Researcher: The target is a DUF721 domain-containing protein from Burkholderiales: MSKPARQQPYTRPITEALGANAMLGQLLARLRESQERFAAVQPVLSPAMRRHVRPGSIDEEGWNLLVPNGAVGAKLRQSLPLIEQVLTDQGWPTLPVRVKVQATQA

The starting nanobody, numbered sequentially rather than by an antibody scheme, is: QLQLVESGGGLVQPGGSLRLSCEASGFTISGNHMYWYRQAPGKQRELVAFIQMEGFTHYADSVKGRFTISRDNAKNTVYLQMNSLRPEDTAIYYCVTVQDVRGRGVSYWGKGTPVTVSS

Structure prediction before any mutation:
Amino acid sequence: MSKPARQQPYTRPITEALGANAMLGQLLARLRESQERFAAVQPVLSPAMRRHVRPGSIDEEGWNLLVPNGAVGAKLRQSLPLIEQVLTDQGWPTLPVRVKVQATQA
Amino acid sequence: QLQLVESGGGLVQPGGSLRLSCEASGFTISGNHMYWYRQAPGKQRELVAFIQMEGFTHYADSVKGRFTISRDNAKNTVYLQMNSLRPEDTAIYYCVTVQDVRGRGVSYWGKGTPVTVSS
Repeated sequence: MSKPARQQPYTRPITEALGANAMLGQLLARLRESQERFAAVQPVLSPAMRRHVRPGSIDEEGWNLLVPNGAVGAKLRQSLPLIEQVLTDQGWPTLPVRVKVQATQA
Repeated sequence: QLQLVESGGGLVQPGGSLRLSCEASGFTISGNHMYWYRQAPGKQRELVAFIQMEGFTHYADSVKGRFTISRDNAKNTVYLQMNSLRPEDTAIYYCVTVQDVRGRGVSYWGKGTPVTVSS
């Protein structure tokens, strides 16, 4: 008796609409997970940080948080131990959180 | 250089109170996030309390309602007021800050102040 390794359904409308393309469905599932994790950590960010920080990509090696510049990144990195603890406390699987500077517009 | 020096630990009976202090040097606490962690014998370090540079606070569920983190920017000092102490609060308490060093979060720890809650 075998059990396939698969995620449980977490949002049916998007995955049902895209069921014909497994790669696109997997991408959308990862984007959804990133947004849900971000919603969970928003309460521990200062109002200024909330305006600057965006959820980024997520994979088996980590979850990226996006910032506009290095100064915001340095401040966000000071909160990473708390952010990771909040995610663990809310039942999210343990995953390193990384801070990435978004490409500049200039 | 950056230093964190904790004080105020000691022996106290269950139900008692202690106030821990953490004096910082080499940086200003008003521009930084500050943490209190603790480590009981044979256990992993655990987060106790957090105060953001903007003043917002966060607490572990196990201490919520009993412990209060605060700061005095003029003295460059962070405090942990611990009320209604229990034997399970017995630990070495550490003041911690995290700095960005070339894009990497680096934790700086004080030497700790021991707290024993026992009859």

Where do they meet?

Modeller: Mainly along the target's helical stretch from Ala74 to Val86, with target Pro43 to Ser46 alongside. The complexes and every effect on binding are computed predictions, not measurements.

Researcher: Does p.Glu54Asp + p.Asp100Ile in the binder improve recognition of the target?

Modeller: No, predicted recognition worsens greatly. Binder Glu54 only grazes target Ser46, but Asp100 in CDR3 rests on target Ala74 and forms a salt bridge with Arg77. Isoleucine cannot pair with that charge, a plausible cause, though the variant has no reliable pose to inspect.

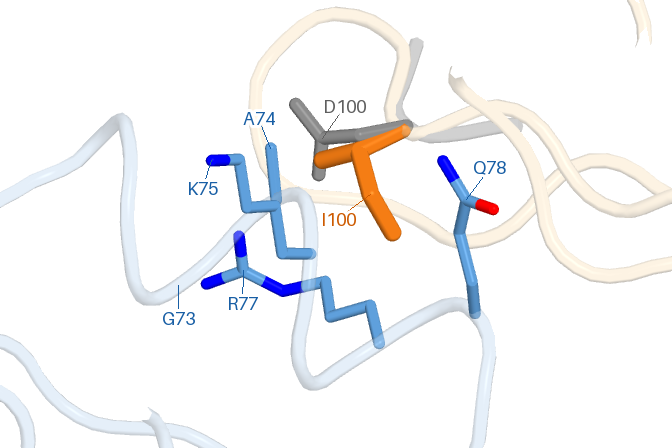
Substitution p.Asp100Ile is overlaid on the earlier pose, with the old side chain gray, the new orange, and target residues including Ala74 and Arg77 blue. In every panel, a dashed line is a polar contact in that particular model; a bond that most other predictions lack is treated as absent in the text.

Researcher: Does p.Met53Asp sacrifice binding strength?

Modeller: No, predicted strength improves greatly, making this the best design so far. In CDR2, methionine merely lies against target Lys75, whereas aspartate keeps that contact and adds a salt bridge. The charge pair apparently outweighs losses elsewhere, including binder Gln52's hydrogen bond to the target's Val44 backbone.

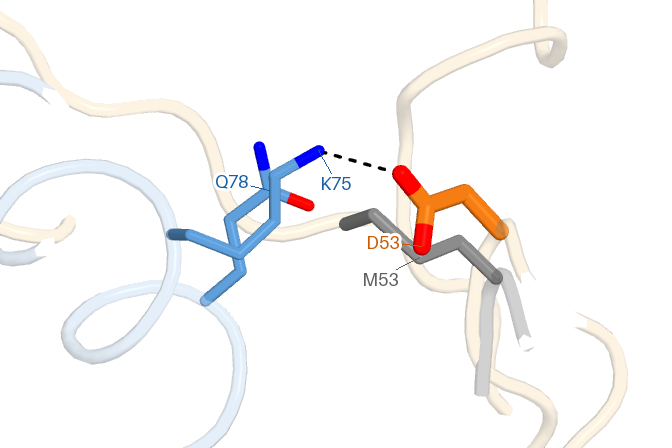
Substitution p.Met53Asp is shown with target Lys75 and Gln78.

Researcher: Should p.Phe50His + p.Val98Leu be considered a gain-of-binding variant?

Modeller: No, it is predicted to lose binding heavily. Binder Phe50 in CDR2 covers target Leu82, while Val98 in CDR3 fits against target Gln78 and Pro81. Histidine is more polar and leucine longer, so either could spoil the fit, but the variant cannot be placed with confidence.

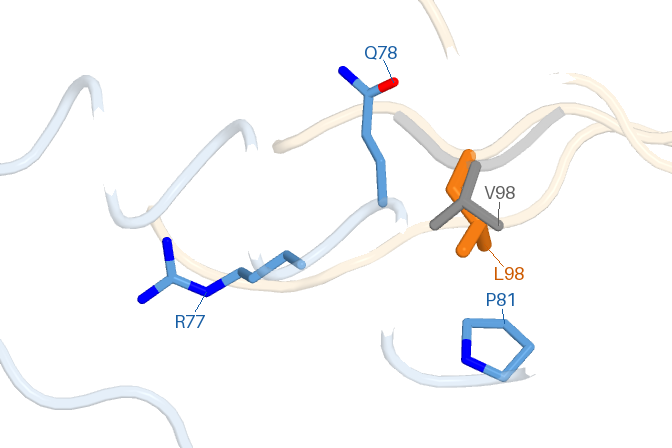
Substitution p.Val98Leu is shown with target Arg77, Gln78 and Pro81.

Researcher: Does p.Gly31Ser + p.Phe56Leu confer better recognition?

Modeller: Yes, modelled recognition improves, and both substitutions carry forward. Position 31 in CDR1 makes a backbone hydrogen bond to target Lys75 with either residue. In CDR2, Phe56 spans target Val44, Leu45 and Ser46, whereas leucine meets only Val44. Binder His33 also regains packing against target Ser79. This step alone cannot say which substitution helps.

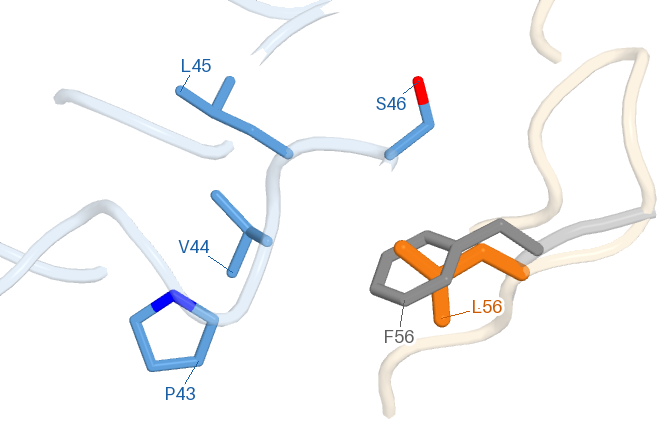
Substitution p.Phe56Leu is shown with target Pro43 through Ser46.

Researcher: Does p.Tyr35His + p.Leu56Trp cost binding strength?

Modeller: Yes, much of the predicted strength goes. Tyr35 in CDR1 hydrogen-bonds to the target backbone at Gln78 and Leu82 and presses against Pro81 and Leu82. The shorter histidine hardly reaches target Gln78. Tryptophan trades leucine's contact with target Val44 for Leu45 through Pro47 and a hydrogen bond to the Pro43 backbone, which may not compensate for losing the tyrosine.

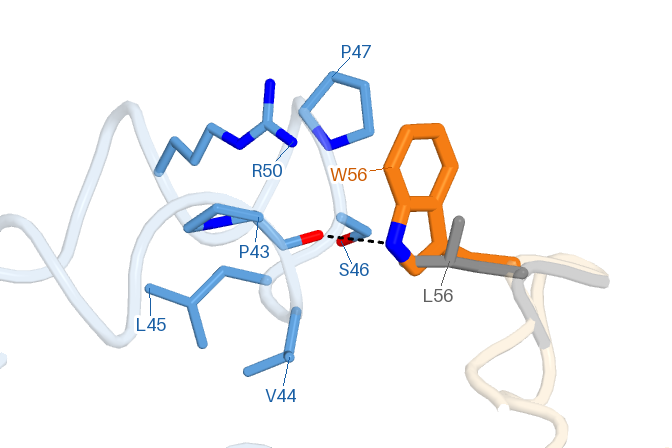
Substitution p.Leu56Trp is shown with target Pro43 through Pro47.

Researcher: Is p.Ser31Met + p.Asp53Asn a gain-of-binding variant?

Modeller: No, it loses binding in the predictions. Binder position 31 keeps its backbone hydrogen bond to target Lys75, but neutral Asn53 gives up the salt bridge and only brushes that lysine. The missing charge is the likelier cause.

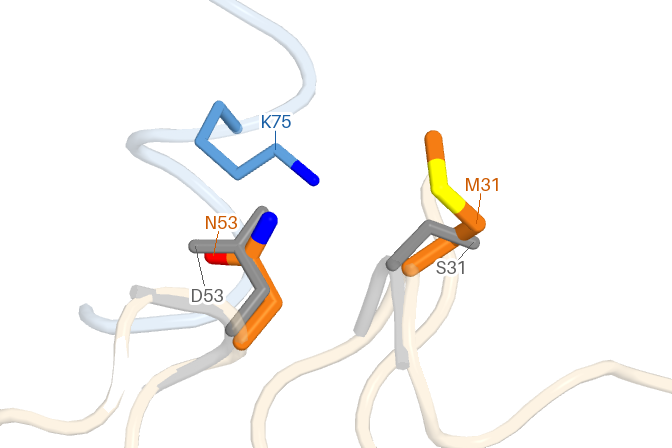
The pair p.Ser31Met + p.Asp53Asn is shown with target Lys75.

Researcher: Does p.His58Met + p.Gly103Phe improve recognition?

Modeller: No, computed recognition is far worse. In CDR2, methionine keeps histidine's contact with target Leu82 and adds Val44. In CDR3, phenylalanine retains glycine's backbone hydrogen bond to target Arg77 and also leans on that residue. However, binder His33 loses contact with target Lys75, and framework Leu47 with target Leu82, so the added bulk may unsettle the wider fit.

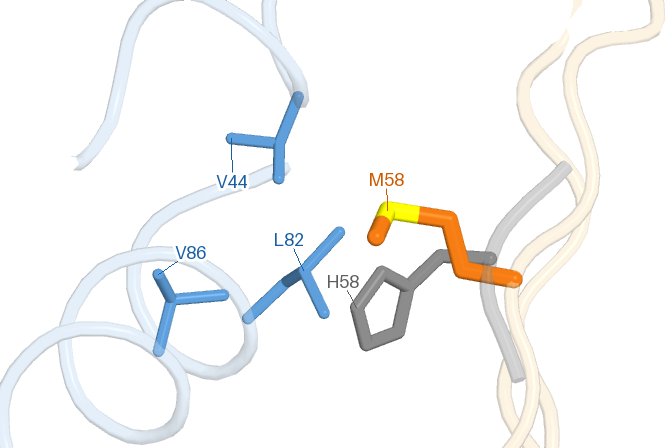
Substitution p.His58Met is shown with target Val44, Leu82 and Val86.

Researcher: Does p.Tyr35Val + p.Phe50Trp sacrifice strength?

Modeller: Yes, predicted strength falls sharply, and no dependable pose emerges. Both original binder rings contact target Leu82. Valine cannot supply tyrosine's side-chain hydrogen bonds, and tryptophan may crowd the space phenylalanine fills. Either could be responsible.

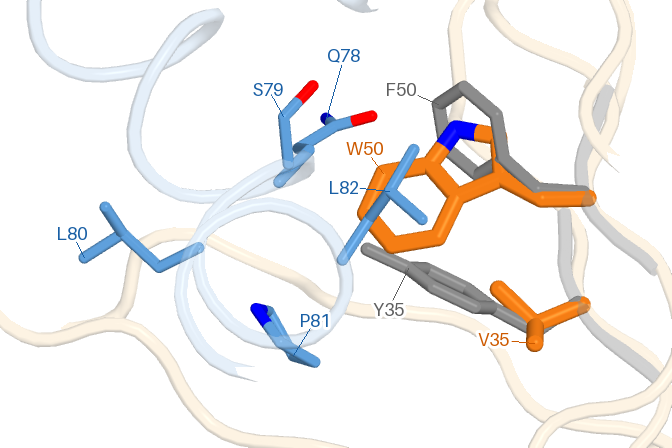
The pair p.Tyr35Val + p.Phe50Trp is overlaid on the earlier pose beside target Gln78 through Leu82.

Researcher: Should p.Val98Leu + p.Gly105Lys count as a gain in binding?

Modeller: No, a large loss is predicted, with the pose left uncertain. Binder Gly105 skims target Arg77, so lysine could bring like charges together. Leu98 now features in two poor variants, suggesting limited room against target Gln78 and Pro81, although neither isolates it.

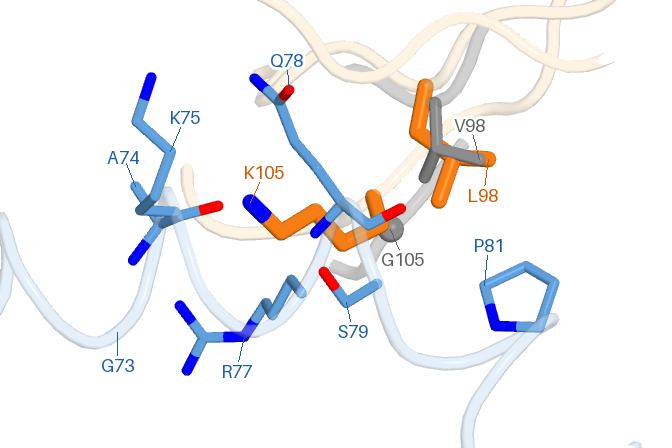
The pair p.Val98Leu + p.Gly105Lys is overlaid on the earlier pose beside target Arg77, Gln78 and Pro81.

Researcher: Does p.Leu56Phe alone confer improved recognition?

Modeller: No, predicted recognition worsens. Phenylalanine reaches beyond target Val44 to Leu45 and Ser46 again, and binder His58 picks up target Val44, so the contacts don't explain the decline. The comparison does isolate a preference for leucine at binder position 56, despite its smaller footprint.

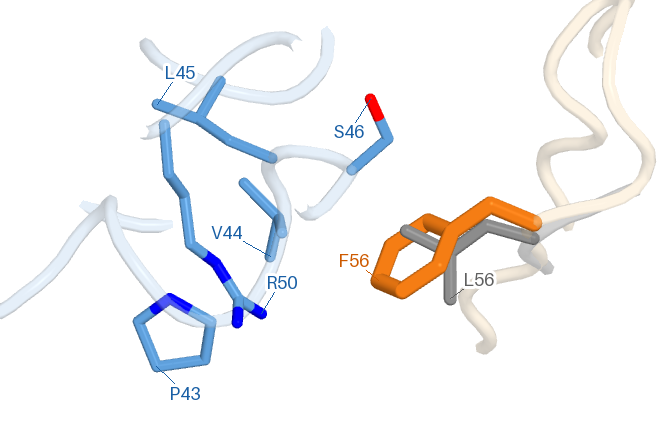
Substitution p.Leu56Phe is shown with target Val44, Leu45 and Ser46.

Researcher: Does p.Asp53Asn by itself give up strength?

Modeller: Yes, modelled strength drops. Asparagine is nearly the same size as aspartate but uncharged, and the salt bridge to target Lys75 dwindles to a faint contact. Since aspartate also beats methionine here, negative charge is probably what this binder position needs.

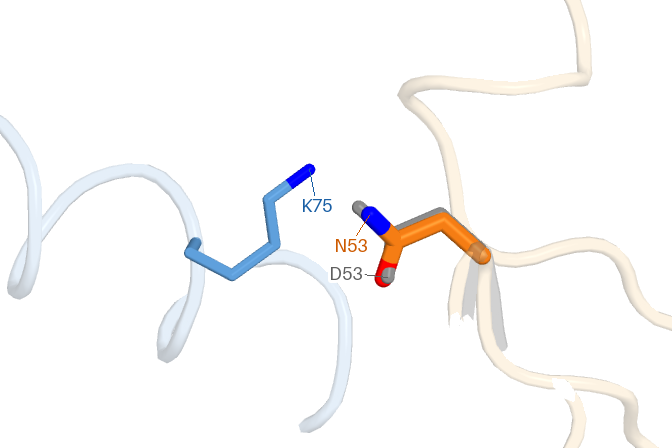
Substitution p.Asp53Asn is shown with target Lys75.

Researcher: Should p.Ser31Gly + p.Gln52Asp be considered a gain-of-binding variant?

Modeller: Yes, it gains predicted binding and becomes the best design so far. Binder position 31 loses its backbone hydrogen bond to target Lys75. In CDR2, Gln52 grazes target Val44 and Ser46, and aspartate grazes only Ser46. Binder His58 gains packing against target Val44, which might help, but the contacts offer no clear explanation and neither substitution can take sole credit.

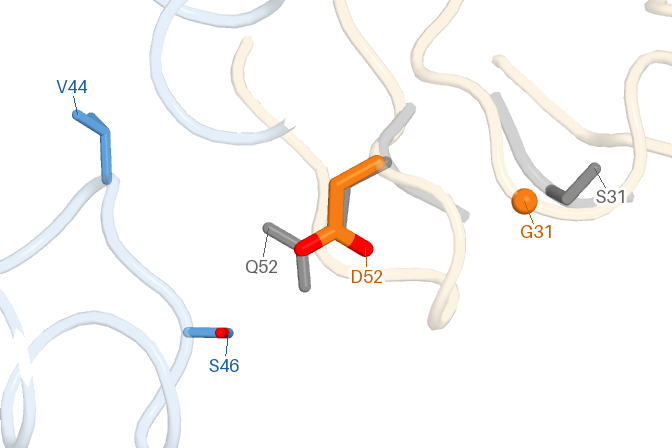
The pair p.Ser31Gly + p.Gln52Asp is shown with target Val44 and Ser46.

Researcher: Does p.Asp52Gln + p.His58Phe improve recognition?

Modeller: No, recognition is expected to worsen. Glutamine adds a hydrogen bond to the target's Val44 backbone, and phenylalanine meets target Val44 and Leu82 as histidine does. Meanwhile, binder His33 and Asp53 lose packing against target Ser79 and Lys75, respectively. The new bond may come at the expense of fit along the helix.

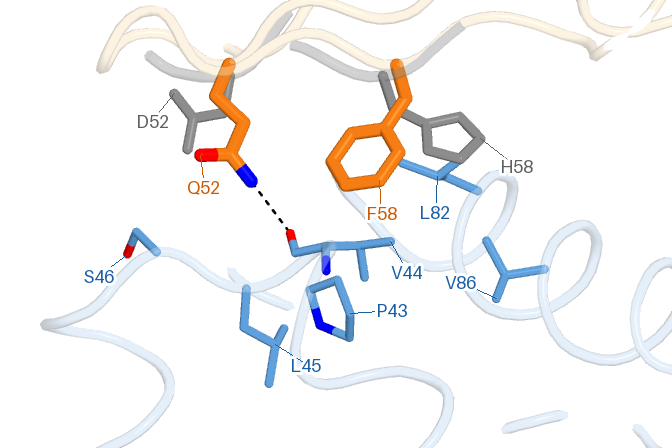
The pair p.Asp52Gln + p.His58Phe is shown with target Val44, Ser46 and Leu82.

Researcher: Does p.Phe50Ile + p.Arg104Glu sacrifice binding strength?

Modeller: Yes, the predicted sacrifice is large. Isoleucine still contacts target Leu82, and CDR3 position 104 remains at the fringe of target Arg77 despite its reversed charge. Binder Leu56 loses target Val44. Removing the aromatic ring may loosen this hydrophobic cluster, though a role for the glutamate cannot be excluded.

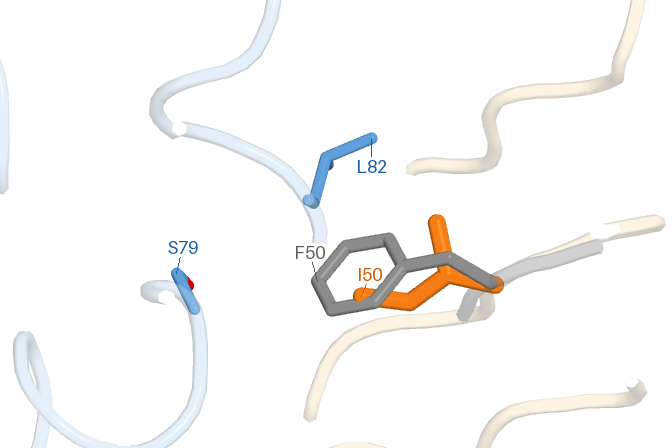
Substitution p.Phe50Ile is shown with target Ser79 and Leu82.

Researcher: Is p.His33Gln a gain-of-binding variant?

Modeller: No, predicted binding is about the same, so histidine stays. Both CDR1 residues hydrogen-bond to target Gln78 and Ser79. Glutamine exchanges histidine's packing against target Lys75 and Ser79 for hydrogen bonds to their backbone, apparently an even trade.

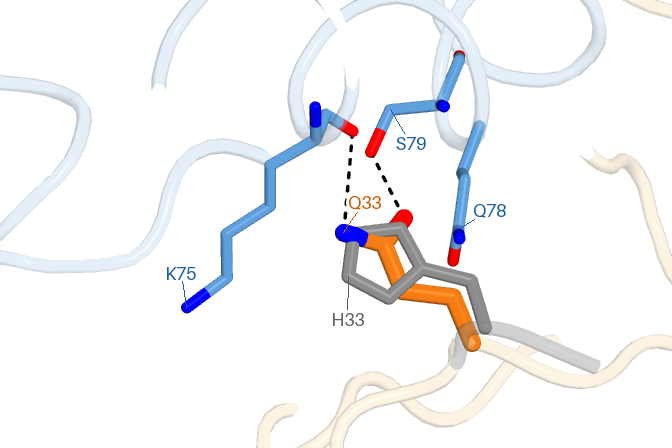
Substitution p.His33Gln is shown with target Lys75, Gln78 and Ser79.

Researcher: Does p.Gly31Gln + p.His58Trp confer improved recognition?

Modeller: No, modelled recognition is essentially unaffected, and neither is kept. Binder Gln31 restores the backbone hydrogen bond to target Lys75, while tryptophan extends beyond target Val44 and Leu82 to Gln85 and Val86. Perhaps offsetting this, binder Tyr35 loses its hydrogen bond to target Leu82, and binder His33 its packing against target Ser79.

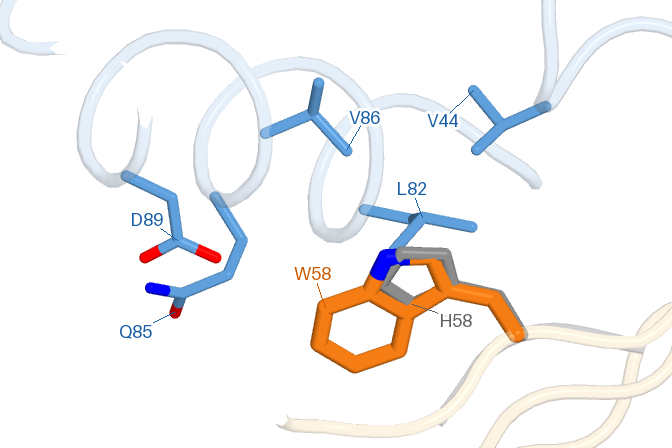
Substitution p.His58Trp is shown with target Val44, Leu82, Gln85 and Val86.

Researcher: Which design ranks highest overall?

Modeller: The one carrying p.Gln52Asp + p.Met53Asp + p.Phe56Leu relative to the start. Its predicted binding is far better, and its interface is confidently modelled: QLQLVESGGGLVQPGGSLRLSCEASGFTISGNHMYWYRQAPGKQRELVAFIDDEGLTHYADSVKGRFTISRDNAKNTVYLQMNSLRPEDTAIYYCVTVQDVRGRGVSYWGKGTPVTVSS

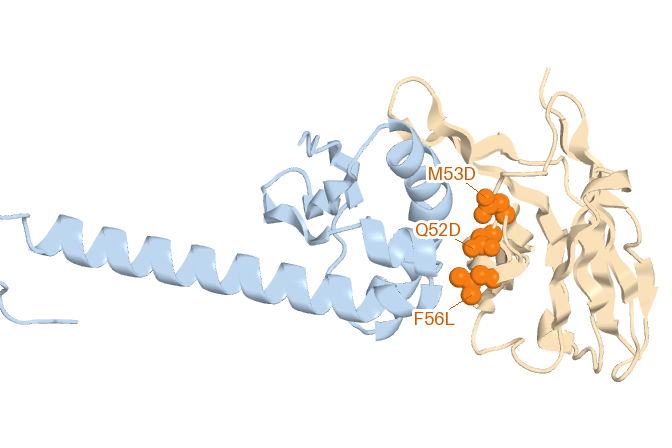
The final complex shows the target in pale blue and the binder in pale orange, with side chains that differ from the start as orange spheres.

Researcher: What does this target want from a binder?

Modeller: The predictions favor acidic side chains facing its basic residues: binder Asp53 at target Lys75, the best-supported choice, and Asp100 at target Arg77. They also favor leucine over phenylalanine at binder position 56, beside target Val44. Binder Asp52 is supported only through paired substitutions.

Along target Gln78 to Leu82, the favored binder offers hydrogen bonds from Asn32, from histidine or glutamine at 33, and from Tyr35, with aromatic Phe50 and compact Val98 providing packing. Changes at binder positions 35, 50, 98, 100 and 103 all accompany large predicted losses, though always alongside a second substitution, so they are best avoided. So is adding bulk simply to touch more of the target, since larger side chains at binder positions 56, 58 and 103 make extra contacts in variants with no better predicted binding.